The target was a bacterial D-ribose pyranase.

Target sequence: MKKAALINSHISGVIAEMGHTERLTIVDAGFPVGDQVKRIDLALKKDVPRFMETLEAVLTELQVEEVTIANETKESNPVFYEEILSCLKKHNPKIHIREVIHENLKLEAAKSKAIVRTGEYTPFANVILKSGVVF

Starting binder sequence: GHYHFKDGDPLTPEEINAMSYEVLDIFVEGNKGKLSEKEASKKAGKIVKKLMKAETYKEFAEVLREYMKGKDAERALEILNEQREAREKAANQ

Folding the sequences together gives this model.
């Protein structure tokens, strides 16, 4: 069996293929995932998996240089927003934080290598993770 | 044939999640030309923060009517009714 914390083969496979500046998006259950982007649908039922545990697992394998997050995340749930930033900064203290309106986040997310859909019911629980380099 | 919420009817977490996105879209569109996209986005986010605390239809409707134009608030409630009706129709099949 894999020794790493992230065991989902579809997510690990995408991460292994990602180059510098390519993006992986993690979203809540209500986010509209379009037909033009790879969908990795983890949602089983309400809050399973949660957004934060999914993010933490991804960050064990993906070096992230920049996160894009919606202004609406901060405005609607500042505690959750700070949890996301704290998690990201733990893995990269120099991470760049981009804040955009949700409409622009939707447009940019469609350009990701994949969108990982969680069972998270907190609205606006969405981040775009831009790959950094490990060298 | 709309679903008719009673004031004390609870809203489900699924309804709150879905309606948060709908309210954002309605609010932003309803303020096009009056607020910048960034300002409308911020105000909509604060409205959603209040909606996430609502437990009943009455509380949800009161937030919408207080913080949105009457036409937009009623459109949001109309969508909520339609979504509830569609879910109940699907559950009966």
């Amino acid at each position: 069996m894999k020794k790493a914390a992230l065991i989902n083969s579809h997510i690990s496979g995408v991460i292994a293929e990602m180059g510098h500046t390519e993006r992986l998006t993690i979203v809540d259950a209500g986010f509209p995932v379009g037909d033009q982007v790879k969908r990795i649908d983890l949602a089983l039922k309400k809050d399973v998996p949660r957004f934060m545990e999914t993010l933490e697992a991804v960050l064990t394998e993906l070096q992230v240089e920049e996160v894009t997050i919606a202004n609406e995340t901060k405005e609607s749930n500042p505690v959750f927003y700070e949890e996301i930033l704290s998690c990201l900064k733990k893995h990269n203290p120099k991470i760049h934080i981009r804040e955009v309106i949700h409409e622009n986040l939707k447009l940019e997310a469609a350009k990701s290598k994949a969108i990982v859909r969680t069972g998270e019911y907190t609205p606006f629980a969405n981040v775009i993770l831009k790959s950094g380099v490990v060298f | 044939g709309h679903y008719h919420f009673k004031d004390g009817d609870p809203l489900t977490p699924e309804e709150i999640n879905a309606m948060s996105y709908e309210v954002l879209d309605i609010f932003v569109e309803g303020n096009k030309g009056k607020l910048s996209e960034k300002e409308a986005s911020k105000k909509a986010g604060k409205i959603v923060k209040k909606l996430m605390k609502a437990e009943t239809y009455k509380e949800f409707a009161e937030v919408l009517r207080e913080y949105m134009k009457g036409k937009d608030a009623e459109r949001a409630l109309e969508i909520l009714n339609e979504q509830r009706e569609a879910r109940e129709k699907a559950a009966n099949q």

All structures and effects on binding described here were computed, and none has been tested by experiment.

The first variant was S20W, in helix 1 of the binder, where the serine rested against target P123. Placed in the starting design, it was predicted to shift binding unfavorably. The tryptophan still met P123, as binder V48 now did, but N17 lost its hydrogen bond to the backbone of target Y121, and L24 and V48 came away from target E72 and S76, respectively. The indole probably could not fit without disturbing its neighbors.

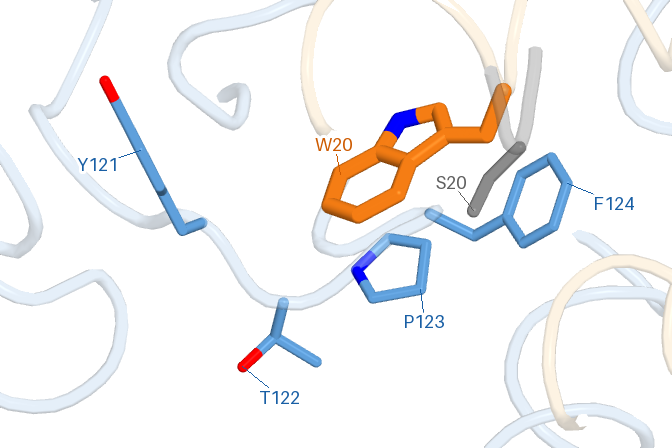
S20W beside target Y121, P123 and F124, with the old side chain in gray, the new one in orange and target residues in blue. Dashes in these pictures mark polar contacts in a single prediction; the text counts only contacts that most of the models share.

Y21F removed the hydroxyl from a helix 1 tyrosine that hydrogen-bonded to target D28, N126 and the F124 backbone, and packed against D28, G30, H102, P123 and F124. In this binder, the replacement sharply reduced predicted binding. No reliable bound structure emerged. Since phenylalanine keeps the ring, the hydroxyl's hydrogen bonds were likely central to holding the binder in place.

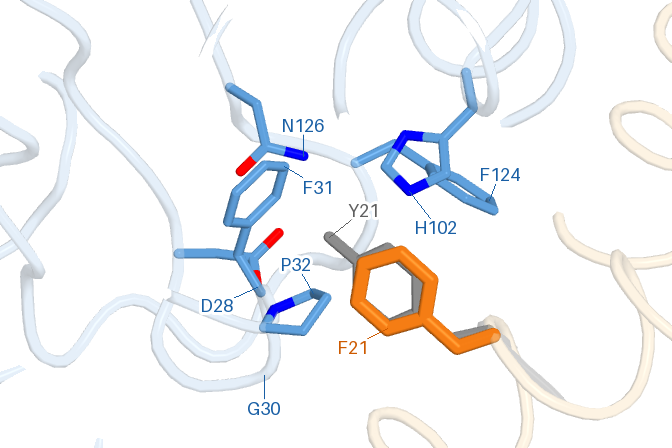
Y21F laid onto the parent's pose, near target D28, F124 and N126.

N17L/E37D changed both contacting helices. N17, in helix 1, had hydrogen-bonded to the backbone of target G30 and Y121 and leaned on Y121, while E37, in helix 2, lay against target I101. For this variant, modeled binding improved, and it became the parent. L17 gave up the hydrogen bonds but packed against A29, G30, Y121 and P123, and D37 kept the I101 contact. Burying a leucine between these target loops is a plausible source of the gain, although neither replacement was tried alone.

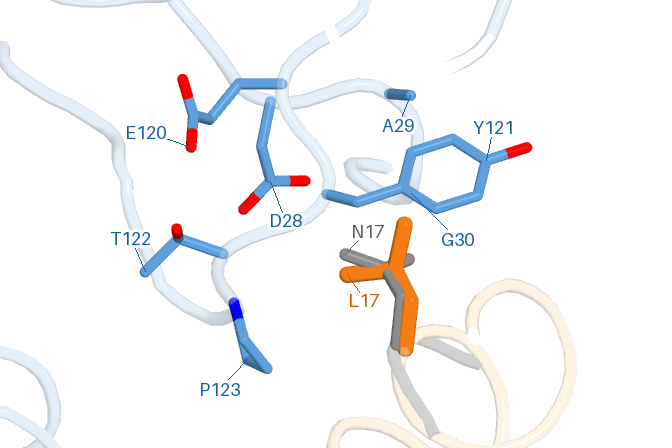
N17L among target A29, G30, Y121 and P123.

L24M replaced a helix 1 leucine that touched target E72, H102 and F124. Introduced into the parent, it moved predicted binding in the wrong direction. Methionine retained H102 and F124 but no longer reached E72, suggesting that this position needed to engage all three.

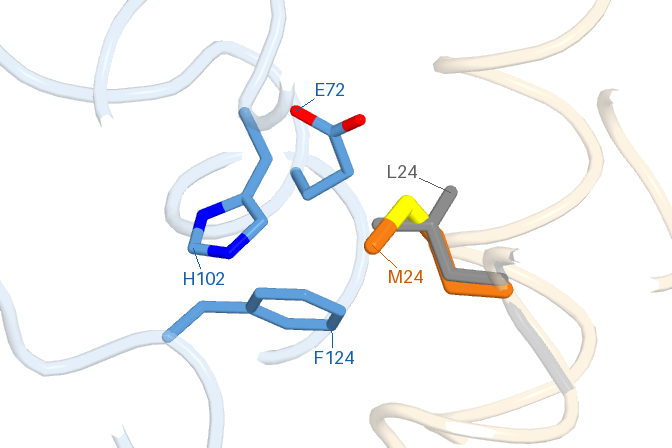
L24M with target E72, H102 and F124.

S20Q put a longer polar side chain where the serine met target P123. In this binder, it was predicted to weaken binding greatly. The complex could not be modeled with confidence. Along with S20W, this suggested that there was little room beside the proline, though size alone could not explain why glutamine fared worse than tryptophan.

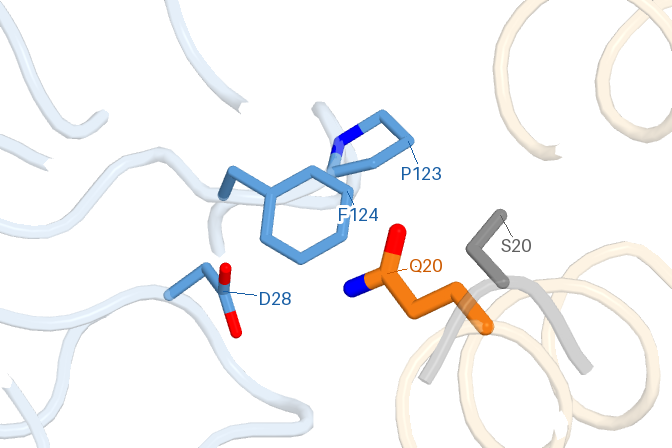
S20Q near target D28, P123 and F124.

Y21N exchanged the tyrosine, with its hydrogen bonds to target D28, N126 and the F124 backbone, for a small amide. For this variant, computed binding deteriorated severely, and no dependable pose was found. Asparagine can form hydrogen bonds, but it was presumably too short to reach the same partners, and it had no ring to lay against H102 and F124.

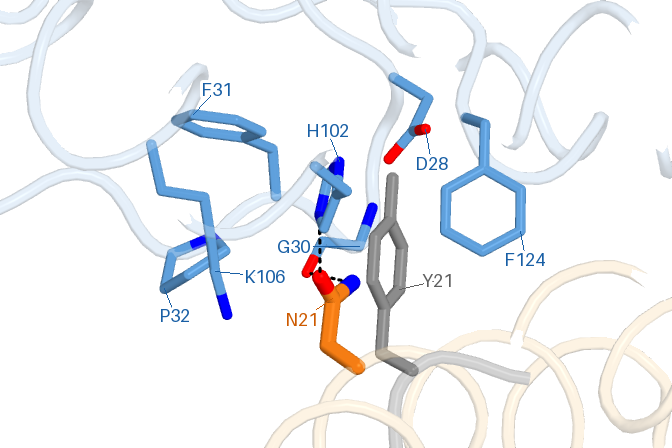
Y21N facing target D28, G30, H102 and F124.

P13Y/L24Q altered two sites along helix 1: the proline that sat against target K46 and Y121, and the leucine that touched E72, H102 and F124. In the parent, the pair shifted predicted binding very unfavorably. The binder's placement became uncertain. Either a bulky ring at 13 or a flexible amide at 24 could have been responsible, and this variant could not separate them.

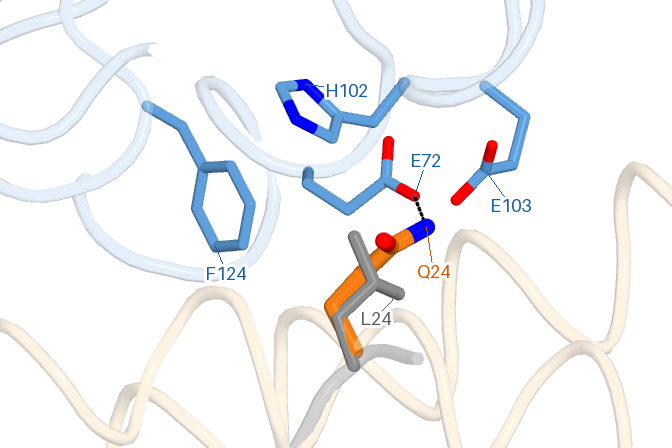
L24Q beside target E72, H102, E103 and F124.

K38M replaced a helix 2 lysine that only grazed target I101. In this binder, it did not appreciably alter predicted binding, and it was not kept. Methionine packed against target N71 and I101, and binder S41 gained a hydrogen bond to N71. These additions apparently counted for little.

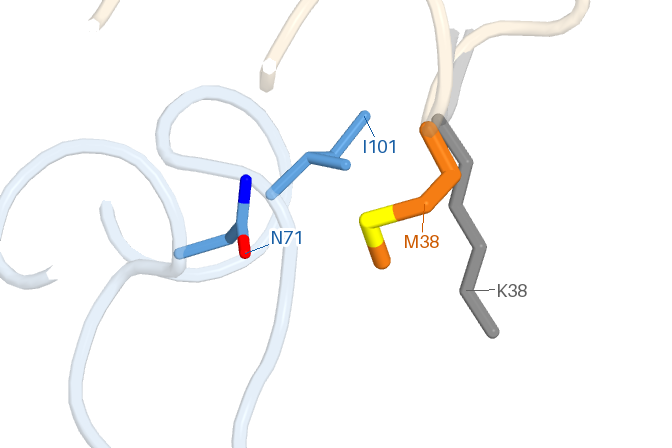
K38M with target N71 and I101.

Y21S kept a hydroxyl but removed the ring that lay against target D28, G30, H102 and F124. For this variant, modeled binding fell steeply, leaving no trustworthy complex. A hydroxyl so close to the binder's backbone probably could not span the distance to D28 and N126.

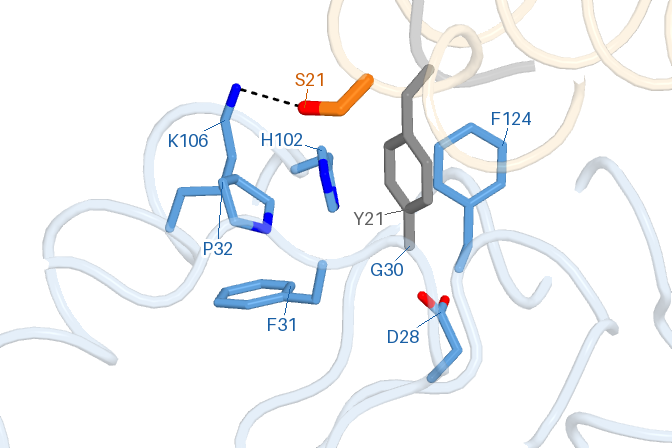
Y21S opposite target D28, G30, H102 and F124.

Y21T offered a hydroxyl and a methyl group in place of the same tyrosine and its bonds to target D28, N126 and F124. Placed in the parent, it was predicted to impair binding heavily. Again there was no convincing bound arrangement. Threonine likely shared serine's lack of reach, and its branched side chain is also less comfortable in a helix.

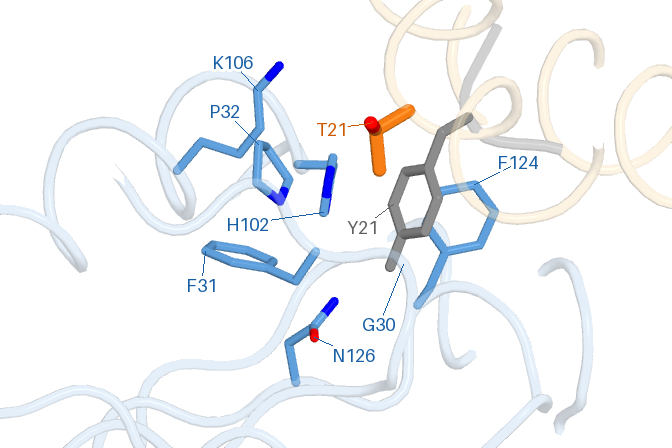
Y21T near target H102, F124 and N126.

K49R changed a helix 2 lysine that rested on target S76. In this binder, predicted binding was essentially unaltered, and the lysine stayed. Arginine extended the contact to P78, but it carried the same charge and found no new polar partner, which may be why it made so little difference.

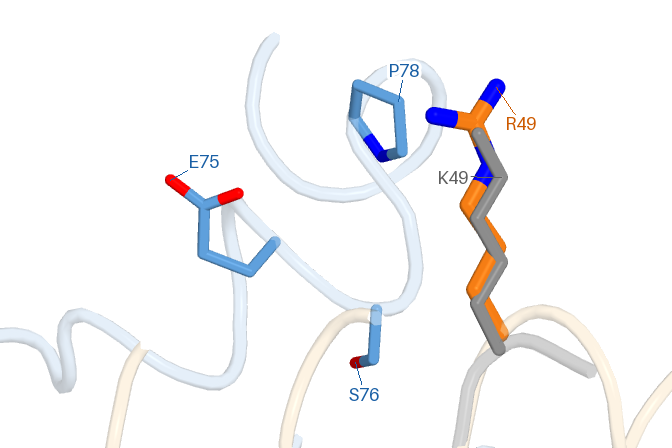
K49R alongside target E75, S76 and P78.

L24H put an imidazole where the leucine touched target E72, H102 and F124. For this variant, computed binding improved, and it became the new parent. Histidine preserved all three contacts and added a hydrogen bond to E72. A compact ring with a hydrogen-bond donor seemed well matched to a site that was partly aromatic and partly acidic. Methionine, by comparison, had let go of E72, and glutamine, tried only with P13Y, offered a donor but no ring.

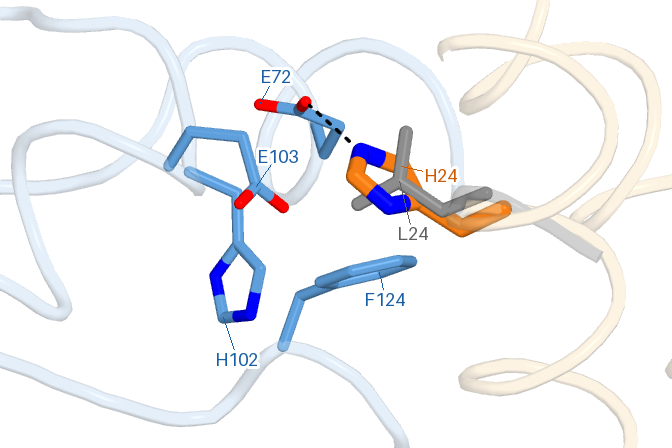
L24H among target E72, H102, E103 and F124.

S20I/Y21E replaced both the serine against target P123 and the tyrosine bonded to D28, N126 and the F124 backbone. Together in the parent, they shifted predicted binding strongly for the worse. No credible pose remained. Glutamate would bring a negative charge toward D28 and isoleucine might crowd P123, but losing the tyrosine could by itself have accounted for the result.

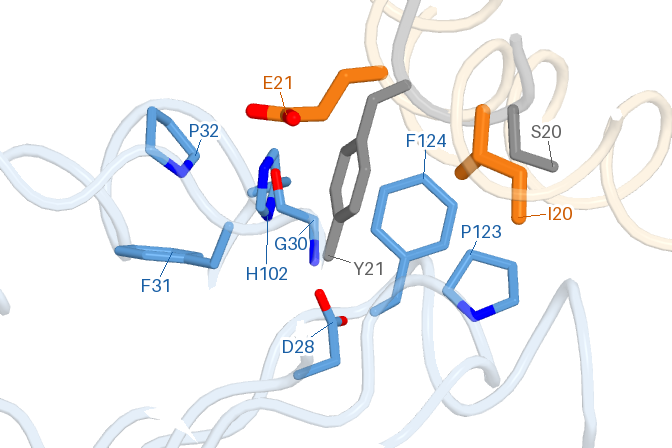
S20I/Y21E laid onto the parent's pose, near target D28, H102, P123 and F124.

F60L lay in helix 3, where the phenylalanine made no consistent contact with the target. In this binder, the replacement boosted predicted binding and was carried forward. The leucine made no lasting contact either, so the interface offered no explanation. A change in how the binder's own helices packed was one possibility.

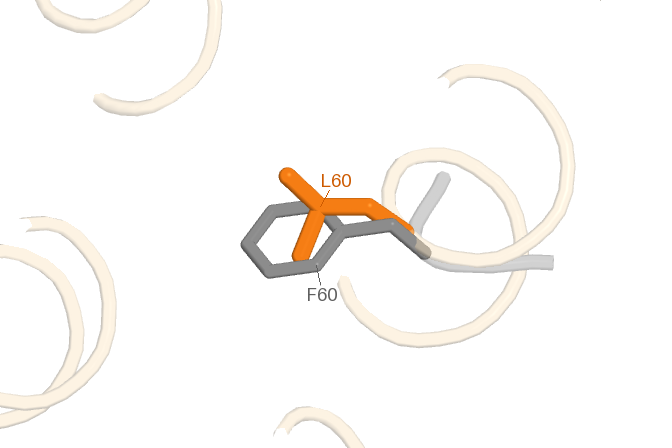
F60L in the binder, with no target residue close enough to be drawn.

K49R was then tried in the parent containing H24 and L60, where the lysine still lay on target S76. For this variant, modeled binding persisted about unchanged. Arginine again added P78, to no evident benefit, and was not adopted.

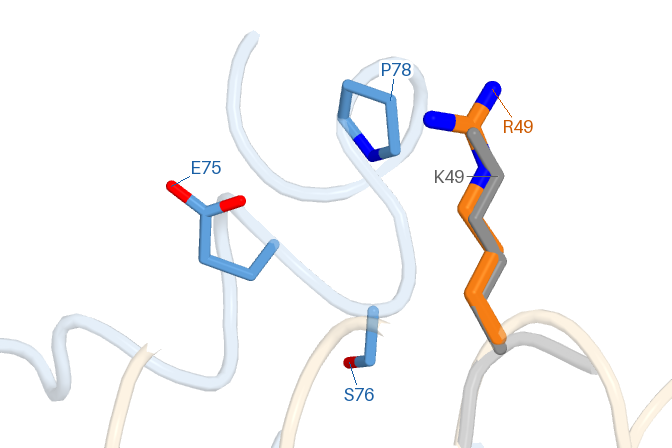
K49R with target E75, S76 and P78.

M52Q replaced a helix 2 methionine that packed against target P123. Placed in the parent, it left predicted binding about where it was, and the methionine was retained. Glutamine kept the P123 contact and hydrogen-bonded to target N77 and the S76 backbone. Those bonds may only have repaid the cost of taking an amide out of water.

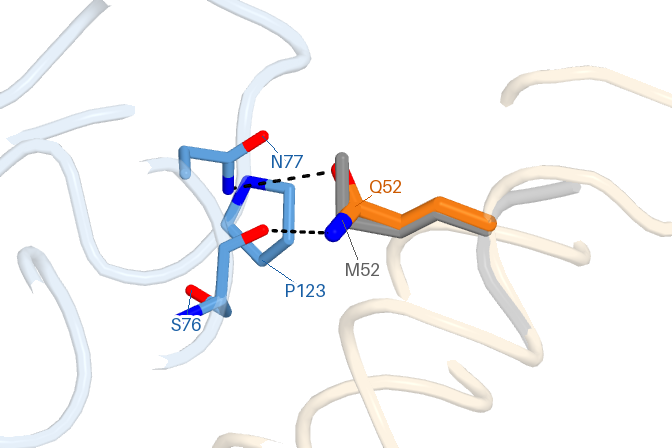
M52Q between target S76, N77 and P123.

A44I enlarged a helix 2 alanine that had no regular contact with the target. In this binder, it reduced predicted binding substantially. Isoleucine gained no steady contact of its own, while binder Y21 lost touch with target P123 and binder S41 with I101. Because both contacting helices were affected, the extra bulk may have disturbed the way they sat together.

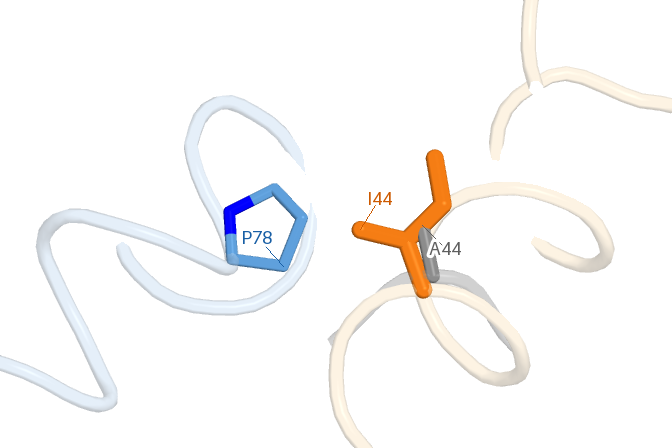
A44I near target P78, with the parent binder laid onto the variant's pose.

A18Q/K49R combined a replacement at a helix 1 alanine, which had no persistent target contact, with one at the lysine on target S76. For this variant, binding was expected to stay much the same, and the parent was kept. Q18 found no stable partner and R49 once more touched S76 and P78, consistent with both positions being tolerant of these changes.

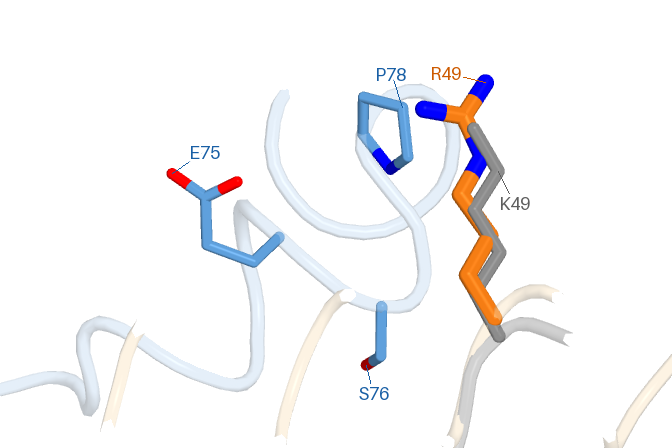
K49R next to target E75, S76 and P78.

The best design overall carried N17L/L24H/E37D/F60L. It was predicted to bind far better than the starting design, with a confidently modeled interface.

Final binder sequence: GHYHFKDGDPLTPEEILAMSYEVHDIFVEGNKGKLSDKEASKKAGKIVKKLMKAETYKELAEVLREYMKGKDAERALEILNEQREAREKAANQ

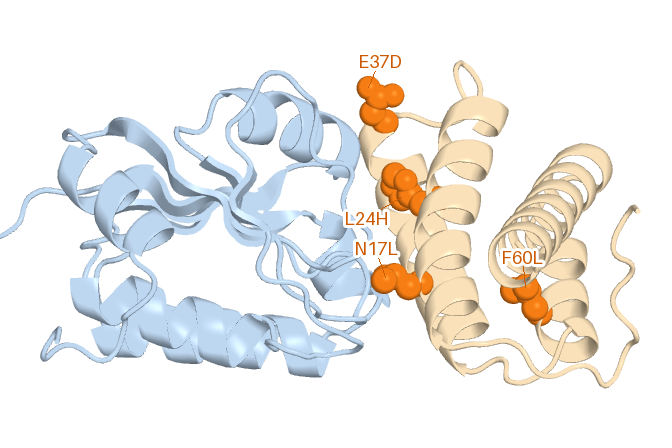
The final complex, with the target in pale blue, the binder in pale orange and the side chains that differ from the start as orange spheres.

Taken together, the predictions favored an interface built around binder Y21, with its ring against target G30, H102, P123 and F124 and its hydroxyl within reach of D28 and N126. Neither a bare ring nor a short polar side chain could stand in for it. On the same helix, they favored a small serine at 20 beside target P123, and a histidine at 24 that packed on H102 and F124 while bonding to E72. Leucine at 17 suited the surface formed by target A29, G30, Y121 and P123, with the caveat that it arrived together with D37. Binder P13 and E14 also covered target Y121, and D25 formed a salt bridge with target K106 despite lying near E103.

Helix 2 supplied supporting contacts, with D37 and S41 on target I101, S41 bonded to E72, and V48 on S76 and F124. Extra contacts from binder positions 38, 49 and 52 brought no clear predicted gain. Away from the target, the models preferred leucine at 60 and alanine at 44. The changes they argued against were replacing Y21, enlarging S20 or A44, and giving up the contact between position 24 and target E72.